# Nanobody substitutions at the surface of a bacterial DZANK-type domain

A phenylalanine set in a proline-rich loop was the most distinctive residue of the site studied on this bacterial DZANK-type domain-containing protein. Around it lay leucines, aspartates and glutamines, mostly in loops as well. The binder was a 126-residue nanobody, numbered here sequentially along its chain rather than by an antibody scheme. All structures and binding effects were computed, not measured, and may be mistaken.

Target sequence: MAVCNRCGKEMSDASVTTCEGNDSVTYPDGKALPTVPYDPGRLHLPKWFRCPDCNVVPGGRHHSNCDQEYCPNCGGQLISCDCFDAV

Starting nanobody: QVQLQESGGGLVAAGGSLRLSCAASGNIDSILMEGWYRQAPGKERELVASINRNGITSYADSVKGRFTISRDNAKNTVYLAMASLKPEDTAVYYCAALLRGSGSYPYESEEDYYYWGQGTQVTVSS

Predicted structure:
Amino acid sequence: MAVCNRCGKEMSDASVTTCEGNDSVTYPDGKALPTVPYDPGRLHLPKWFRCPDCNVVPGGRHHSNCDQEYCPNCGGQLISCDCFDAV
Amino acid sequence: QVQLQESGGGLVAAGGSLRLSCAASGNIDSILMEGWYRQAPGKERELVASINRNGITSYADSVKGRFTISRDNAKNTVYLAMASLKPEDTAVYYCAALLRGSGSYPYESEEDYYYWGQGTQVTVSS
């Protein structure tokens, strides 16, 4: 059982299509950008295919800490990119 | 790196059953999802069934209700139980592993994010 710490929903629940509240990313400088929705085409998966990590539908917003969520600022992996480094 | 070894293919009459196995070894902690693809002569490879590291499964419409994917974590082995087989299920079946994303760039090609087994032939006679 995997529960998202942002929205509180069970990720394996097929009725849960998106992470409510994952609308923007705020960076250390105060900039806020819209989150990047899940796109199966980036993984060469069929267009109906739910995210293989967090299980959201195509066009949905990724659940917390999803490996497949991209940073809207740099295009890299959101959970590991340099955009959050204190400078 | 990950190594995948398939087994269990063969010839079966229509309406019959087979179970394919895919044993994984190597850096298995990097695997996000394992799945079965198939490729019939003259057709593109298609995703048939998948199971992710959280146990969530997915199936192509053409096999729903007939095929079941499962995983034995103690053996690092994924199974595809195929029932009610039809001649149109005839194909080479490939086990594949999709790796977890890392670093700052997305995957751009199949070899960047999938490891593949050698394939196992399934032939369903009418």
């Amino acid at each position: 059982m995997a529960v998202c710490n942002r929205c509180g929903k069970e990720m394996s629940d097929a009725s849960v299509t998106t992470c409510e509240g994952n609308d923007s990313v705020t960076y250390p400088d105060g900039k806020a950008l819209p989150t990047v929705p899940y796109d199966p085409g980036r993984l060469h998966l069929p267009k109906w295919f739910r995210c293989p990590d967090c299980n959201v539908v195509p066009g949905g917003r990724h659940h917390s800490n999803c490996d497949q969520e991209y940073c809207p600022n740099c295009g890299g992996q959101l959970i590991s990119c340099d955009c959050f480094d204190a400078v | 790196q990950v190594q995948l070894q398939e087994s269990g293919g063969g010839l079966v009459a229509a309406g019959g059953s087979l179970r394919l196995s895919c044993a994984a070894s190597g850096n298995i902690d990097s695997i996000l999802m394992e799945g079965w693809y198939r490729q019939a002569p003259g057709k593109e490879r298609e995703l048939v069934a998948s199971i992710n590291r959280n146990g969530i499964t997915s199936y192509a419409d053409s096999v729903k209700g007939r095929f079941t994917i499962s995983r034995d974590n103690a053996k690092n082995t994924v199974y595809l139980a195929m029932a009610s087989l039809k001649p149109e299920d005839t194909a080479v079946y490939y086990c594949a592993a999709l790796l977890r994303g890392s670093g700052s760039y997305p995957y751009e090609s199949e070899e960047d994010y999938y490891y593949w087994g050698q394939g196992t032939q399934v032939t369903v006679s009418s």

In the starting model, binder Met33, Leu47, Ser50 and Ser58 surrounded that phenylalanine, target Phe49. Binder Leu32 and Met33 lay against target Pro52, whose backbone accepted a hydrogen bond from binder Asn52. CDR3 stretched from target Leu43 and His44 to Asp67, Tyr70 and Gln77. Each round altered the current lead, the best design up to that point, and was compared with it.

## Round 1: R53V and S109T

With R53V in CDR2 and S109T in CDR3, predicted affinity stayed about level with the starting design. Binder Arg53 had formed salt bridges with target Asp53 and Asp67, whereas valine made no lasting contact. Position 109 only grazed target His44 as either serine or threonine. The salt bridges therefore seemed dispensable, perhaps because water competes well for exposed charges. Neither substitution was kept.

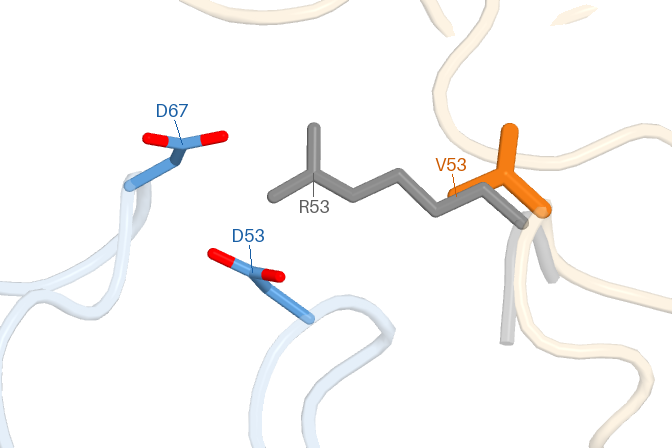
R53V near target Asp53 and Asp67, with the old side chain in gray, the new one in orange and target residues in blue. Throughout, dashed lines are the polar contacts of just the one model drawn; some don't hold up in repeat predictions, and the text doesn't count them.

## Round 2: Y113L

Y113L in the binder's CDR3 was expected to raise affinity for the target. The tyrosine had rested on target His44, while the leucine packed against target Leu43, a plausible aliphatic match. Binder Glu110 also gained a backbone hydrogen bond to His44. The predicted gain came despite the loss of binder Arg53's salt bridges and of the backbone hydrogen bond from binder Gly101 to target Gln77. This design became the current lead.

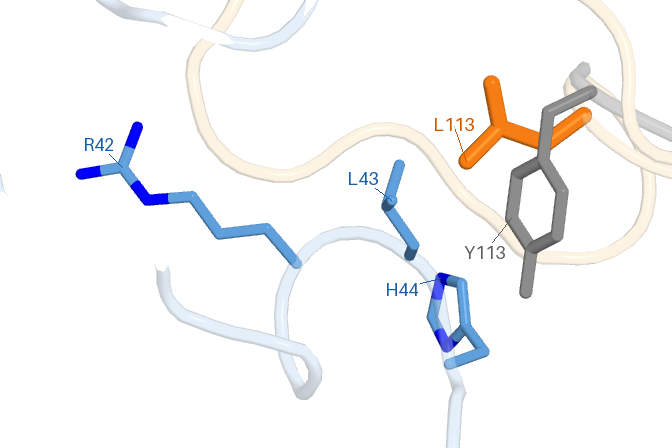
Y113L beside target Arg42, Leu43 and His44.

## Round 3: P106E

Taken on its own, P106E in CDR3 appeared neutral for predicted binding. The proline had brushed target Arg42, Tyr70 and Gly75, and the glutamate found no stable partner, even with that arginine nearby. Binder Tyr105 gained packing on target Cys74, and binder Tyr107 a hydrogen bond to target Asp39. This stretch of the loop seemed able to rearrange without net benefit, and P106E was set aside.

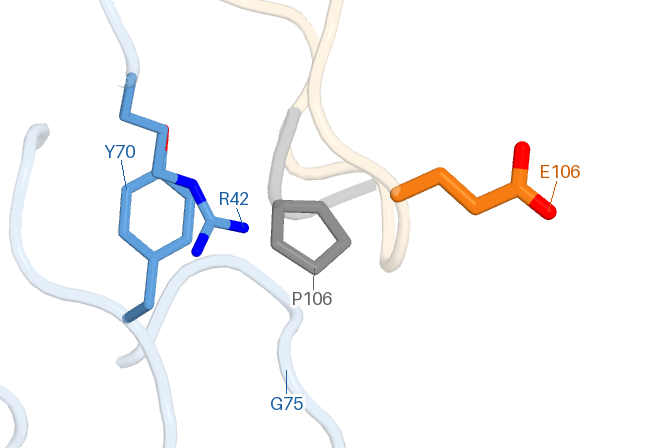
P106E with target Arg42, Tyr70 and Gly75.

## Round 4: L98R

Versus the current lead, the L98R variant was predicted to bind far worse. Binder Leu98, near the start of CDR3, had packed on target Pro52. With arginine, the complex could not be modelled reliably, so no new contacts could be assigned. A long, charged side chain probably suited this nonpolar surface poorly, and the leucine was retained.

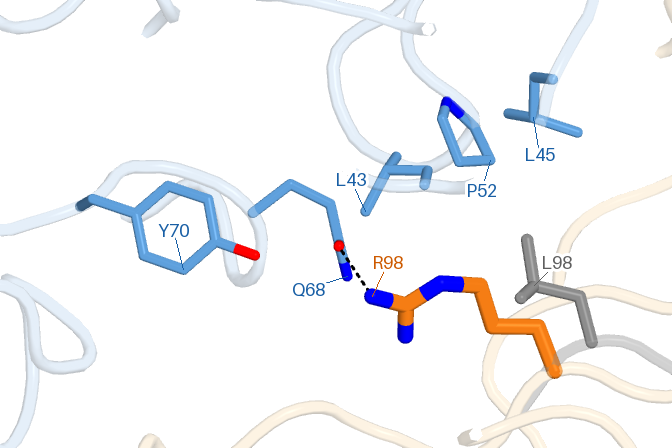
L98R among target Leu43, Leu45, Pro52, Gln68 and Tyr70.

## Round 5: S50P

S50P in CDR2 appeared to have little effect on computed binding. Proline packed on target Phe49 as serine had, but the nanobody shifted on the target. Binder Leu32 moved from target Pro52 to Asp67, binder Met33 reached target Leu45, and binder Leu47 left Phe49. Binder Asn52 exchanged its hydrogen bond to the Pro52 backbone for packing on Phe49. These changes may have offset one another, and S50P was not adopted.

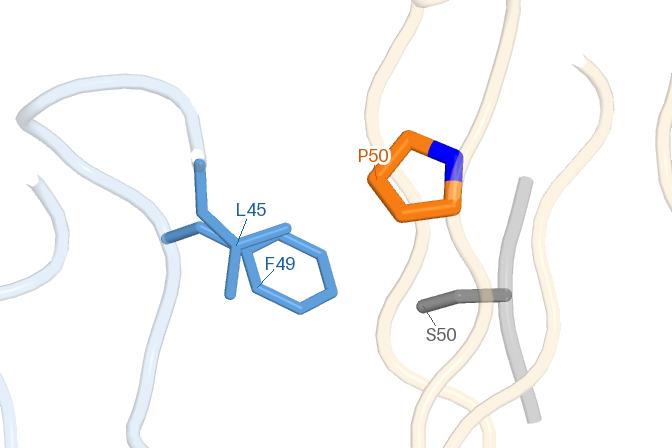
S50P next to target Leu45 and Phe49.

## Round 6: R100K

After R100K in CDR3, predicted affinity remained close to that of the current lead. Binder Arg100 had formed a salt bridge with target Asp67, whereas the shorter lysine only skimmed Asp67 and Gln68. Meanwhile, binder Arg53 recovered its salt bridges to target Asp53 and Asp67. One basic residue may thus have covered for another at this acidic patch. The lead kept Arg100.

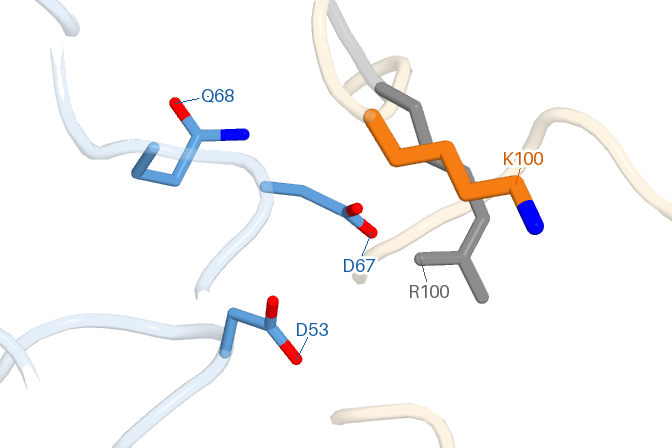
R100K facing target Asp53, Asp67 and Gln68.

## Round 7: Y105M and P106Q

Y105M and P106Q in the binder's CDR3 were together expected to leave affinity essentially intact. Both original residues had made only marginal contact around target Tyr70 and Gly75. The flexible methionine packed on that pair, the glutamine had no persistent partner, and binder Leu98 gained contact with target Leu43. The extra packing brought no clear predicted advantage, so neither substitution was carried forward.

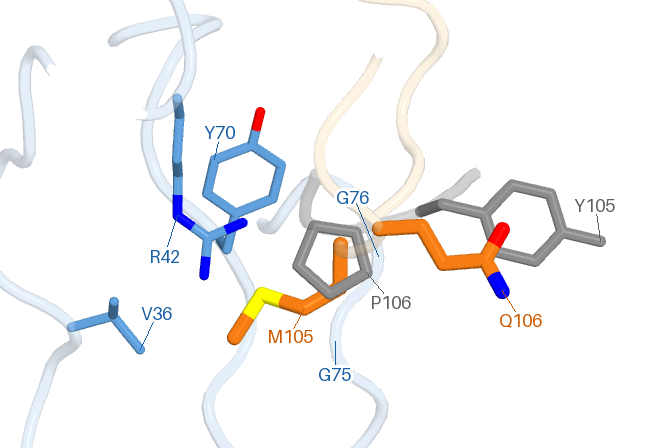
Y105M and P106Q with target Val36, Arg42, Tyr70, Gly75 and Gly76.

## Round 8: G103A and Y105S

Taken as a pair, G103A and Y105S in CDR3 appeared neutral in the binding prediction. Binder Gly103 had made a backbone-to-backbone hydrogen bond with target Gln77, while alanine lay only loosely against Gln77 and Ser80. Serine at 105 gave up the tyrosine's slight contact with target Tyr70 and Gly75. Neither the hydrogen bond nor the aromatic ring seemed essential, and the lead was unchanged.

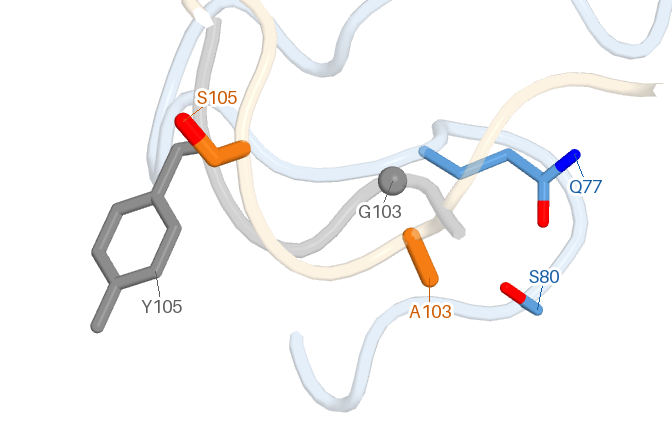
G103A and Y105S near target Gln77 and Ser80.

## Round 9: Y114G

Compared with the current lead, Y114G was predicted to bind much more weakly. Binder Tyr114, near the end of CDR3, had hydrogen-bonded to the backbone of target Leu43 and packed on His44. The glycine variant yielded no dependable binding arrangement. Removing the side chain may have both taken away an anchor and loosened the loop's base. Tyr114 stayed.

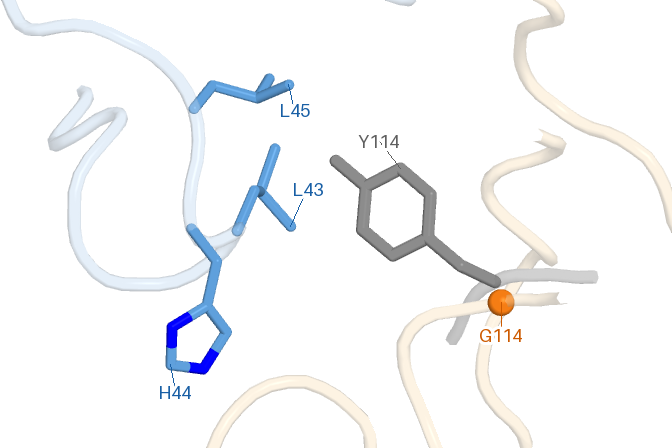
Y114G alongside target Leu43, His44 and Leu45.

## Round 10: G101M and S104G

G101M and S104G in CDR3 together appeared to improve modelled binding. Binder Gly101 had scarcely reached target Gln68 and Gln77, but methionine packed on both and on Tyr70. Binder Ser104 had lacked a steady partner, while glycine formed a backbone-to-backbone hydrogen bond with Gln77. Methionine plausibly filled unused space and glycine may have eased a turn, although their contributions were not separated. Both entered the current lead.

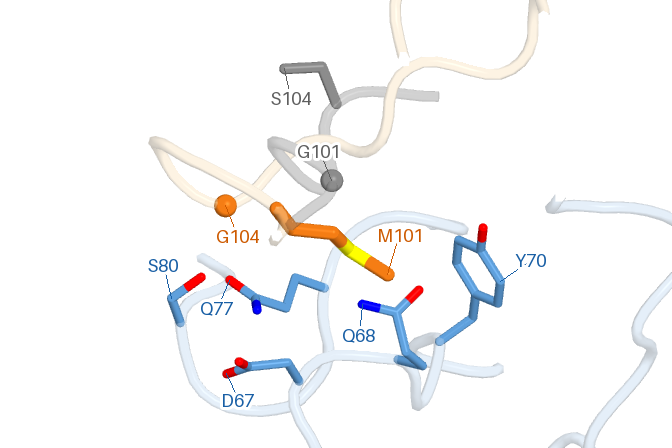
G101M and S104G with target Asp67, Gln68, Tyr70, Gln77 and Ser80.

## Round 11: R100K

With R100K, now made beside binder Met101 and Gly104, predicted affinity rose above that of the current lead. The arginine's salt bridge to target Asp67 gave way to lysine packing on the same residue. Binder Met101 gained a backbone hydrogen bond to Asp67, and binder Leu98 packed on target Leu43. Since R100K had been neutral in round 6, its value apparently depended on the altered loop, which the slimmer lysine may have allowed to settle. It was carried forward.

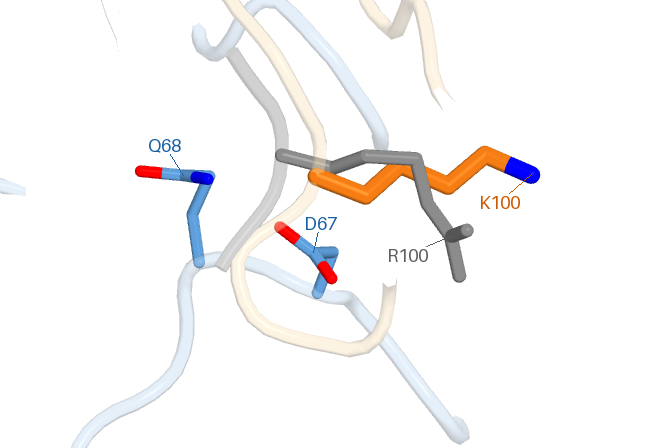
R100K against target Asp67 and Gln68.

## Round 12: E108R and Y114R

E108R and Y114R in the binder's CDR3 were expected to lower affinity sharply. Position 108 had no steady target contact before or after, and Arg114 preserved the tyrosine's hydrogen bond to the backbone of target Leu43. Binder Met101 lost its backbone hydrogen bond to target Asp67, while binder Arg53 gained a salt bridge to Asp67 and binder Glu110 a hydrogen bond to target His44. These exchanges did not readily explain so large a drop, and the pair was discarded.

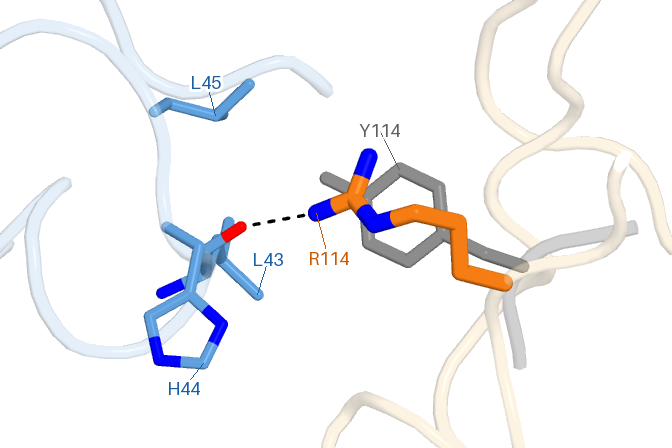
Y114R near target Leu43, His44 and Leu45.

## Round 13: L98D

On its own, L98D in CDR3 appeared to disfavor predicted binding strongly. Binder Leu98 had bridged target Leu43 and Pro52, and the aspartate variant could not be placed on the target with confidence. Together with L98R, this suggested that a charge of either sign was costly to bury between these nonpolar residues. The lead kept its leucine.

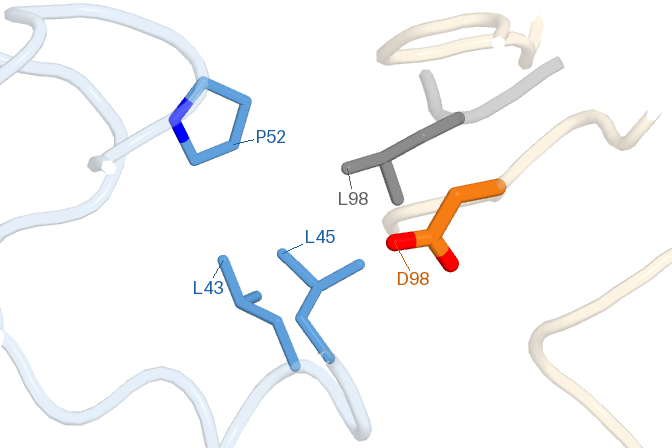
L98D with target Leu43, Leu45 and Pro52.

## Round 14: N54D

Versus the current lead, N54D in CDR2 was predicted to bind about equally well. Asparagine and aspartate both made only glancing contact with target Asp53. The added negative charge was probably exposed enough for water to screen it from that acidic neighbor. The substitution was not kept.

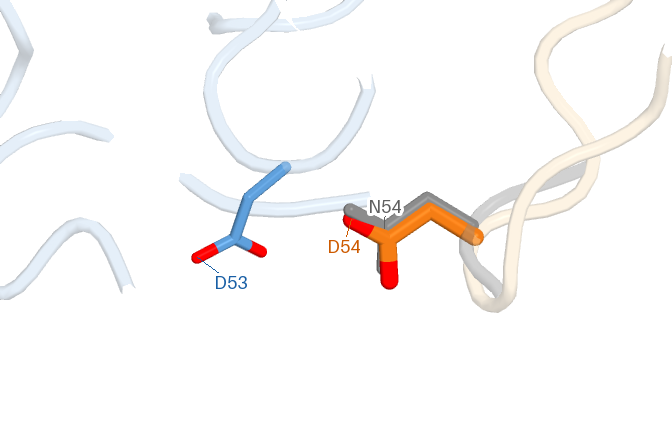
N54D beside target Asp53.

## Round 15: D29S and N54D

D29S in CDR1 and N54D in CDR2 appeared to make little difference to computed binding. Position 29 had no stable target contact as either aspartate or serine. Binder Asn54 had grazed target Asp53, and this time its replacement sat close to that like charge. Any repulsion was apparently small or offset, and the current lead stood.

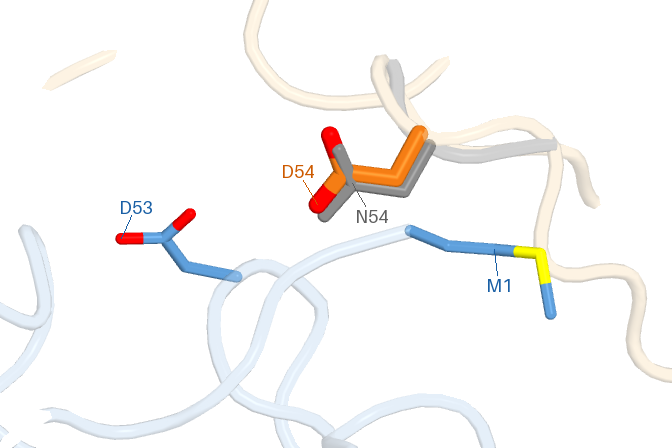
N54D with target Met1 and Asp53.

## Round 16: L99R

Following L99R in CDR3, predicted affinity was largely retained. Binder Leu99 had made no sustained contact, and arginine only brushed target Gln68, while binder Leu32 gained packing on target Asp67. Unlike neighboring position 98, this position accepted a charge, probably because its side chain lay mostly outside the interface. L99R was not adopted.

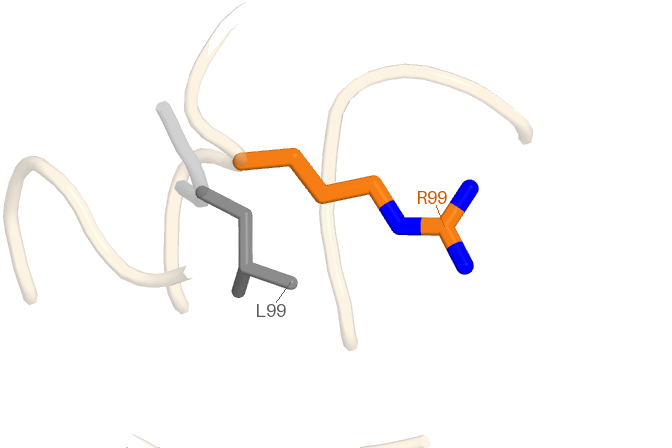
L99R, with no target residue near enough to be drawn.

## Round 17: L32F and N54R

L32F in the binder's CDR1 and N54R in its CDR2 were expected to reduce affinity greatly. Phenylalanine kept the leucine's contacts with target Pro52, Asp53 and Gln68 and added Asp67. Where asparagine had grazed target Asp53, arginine packed on it, formed a salt bridge and hydrogen-bonded to its backbone.

However, binder Leu98 lost its packing on target Leu43, and binder Lys100 and Met101 lost their respective packing and backbone hydrogen bond with target Asp67. The added bulk may have displaced CDR3, though neither substitution was tested alone. Both were dropped.

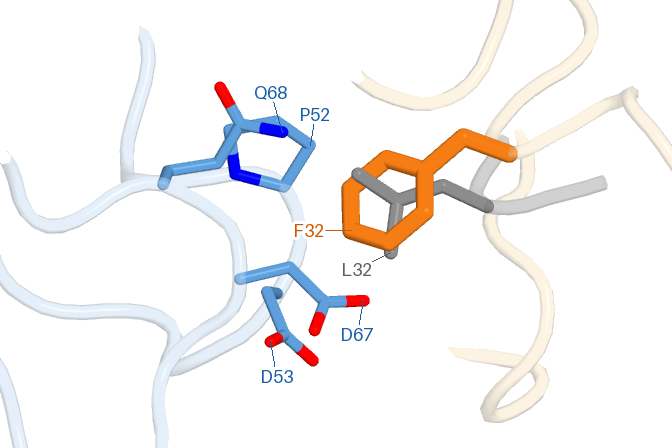
L32F among target Pro52, Asp53, Asp67 and Gln68.

## Round 18: Y114R

Taken alone, Y114R in CDR3 appeared to weaken predicted binding severely. Arginine again kept the hydrogen bond to the backbone of target Leu43, and binder Glu110 gained one to target His44, so the contacts did not account for the loss. Y114R was thus enough to produce a drop like that in round 12. As glycine had also fared badly, the tyrosine ring itself probably mattered, perhaps by bracing CDR3. Tyr114 was retained.

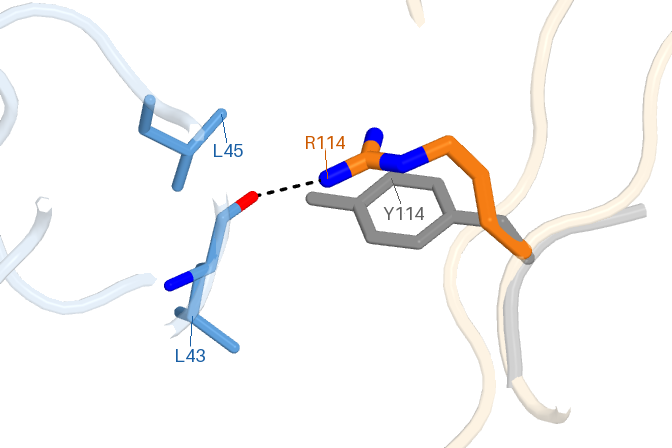
Y114R next to target Leu43 and Leu45.

## The final design

The best design was the lead from round 11, carrying R100K, G101M, S104G and Y113L, all in CDR3. It was predicted to bind far better than the starting nanobody, with moderate confidence in the modelled interface.

Final nanobody: QVQLQESGGGLVAAGGSLRLSCAASGNIDSILMEGWYRQAPGKERELVASINRNGITSYADSVKGRFTISRDNAKNTVYLAMASLKPEDTAVYYCAALLKMSGGYPYESEEDLYYWGQGTQVTVSS

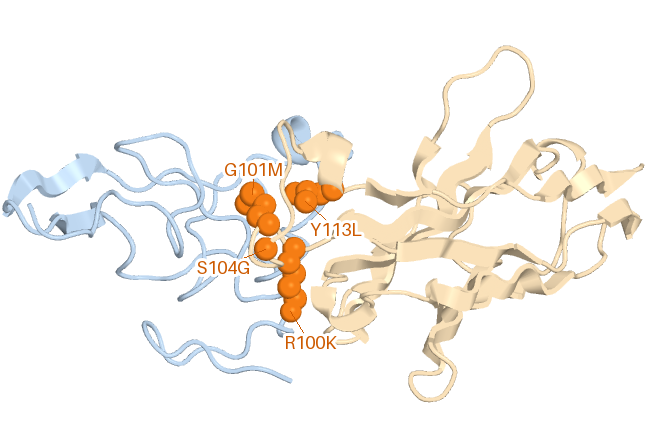
The final complex, with the target in pale blue, the binder in pale orange and side chains that differ from the start as orange spheres.

## What the predictions favored at this site

The predictions favored close, largely nonpolar packing against the target's loops. Binder Leu98, spanning target Leu43 and Pro52, and binder Tyr114, bonded to the Leu43 backbone, were the clearest requirements. Leucine was preferred to tyrosine at binder position 113. Near target Asp67, Gln68, Tyr70 and Gln77, the models favored Met101 together with Gly104, and lysine at 100 once those were present.

Binder Leu32, Met33, Leu47, Ser50, Asn52 and Ser58 covered target Phe49 and Pro52 in the final model, although most were never varied. The substitutions tried at binder positions 29, 53, 99, 103, 105, 106 and 109 made little predicted difference.

The changes to avoid, by these predictions, were a charge at position 98, glycine or arginine at 114, and the bulky combination of Phe32 and Arg54. Additional salt bridges to the target's aspartates were no dependable route to higher predicted affinity.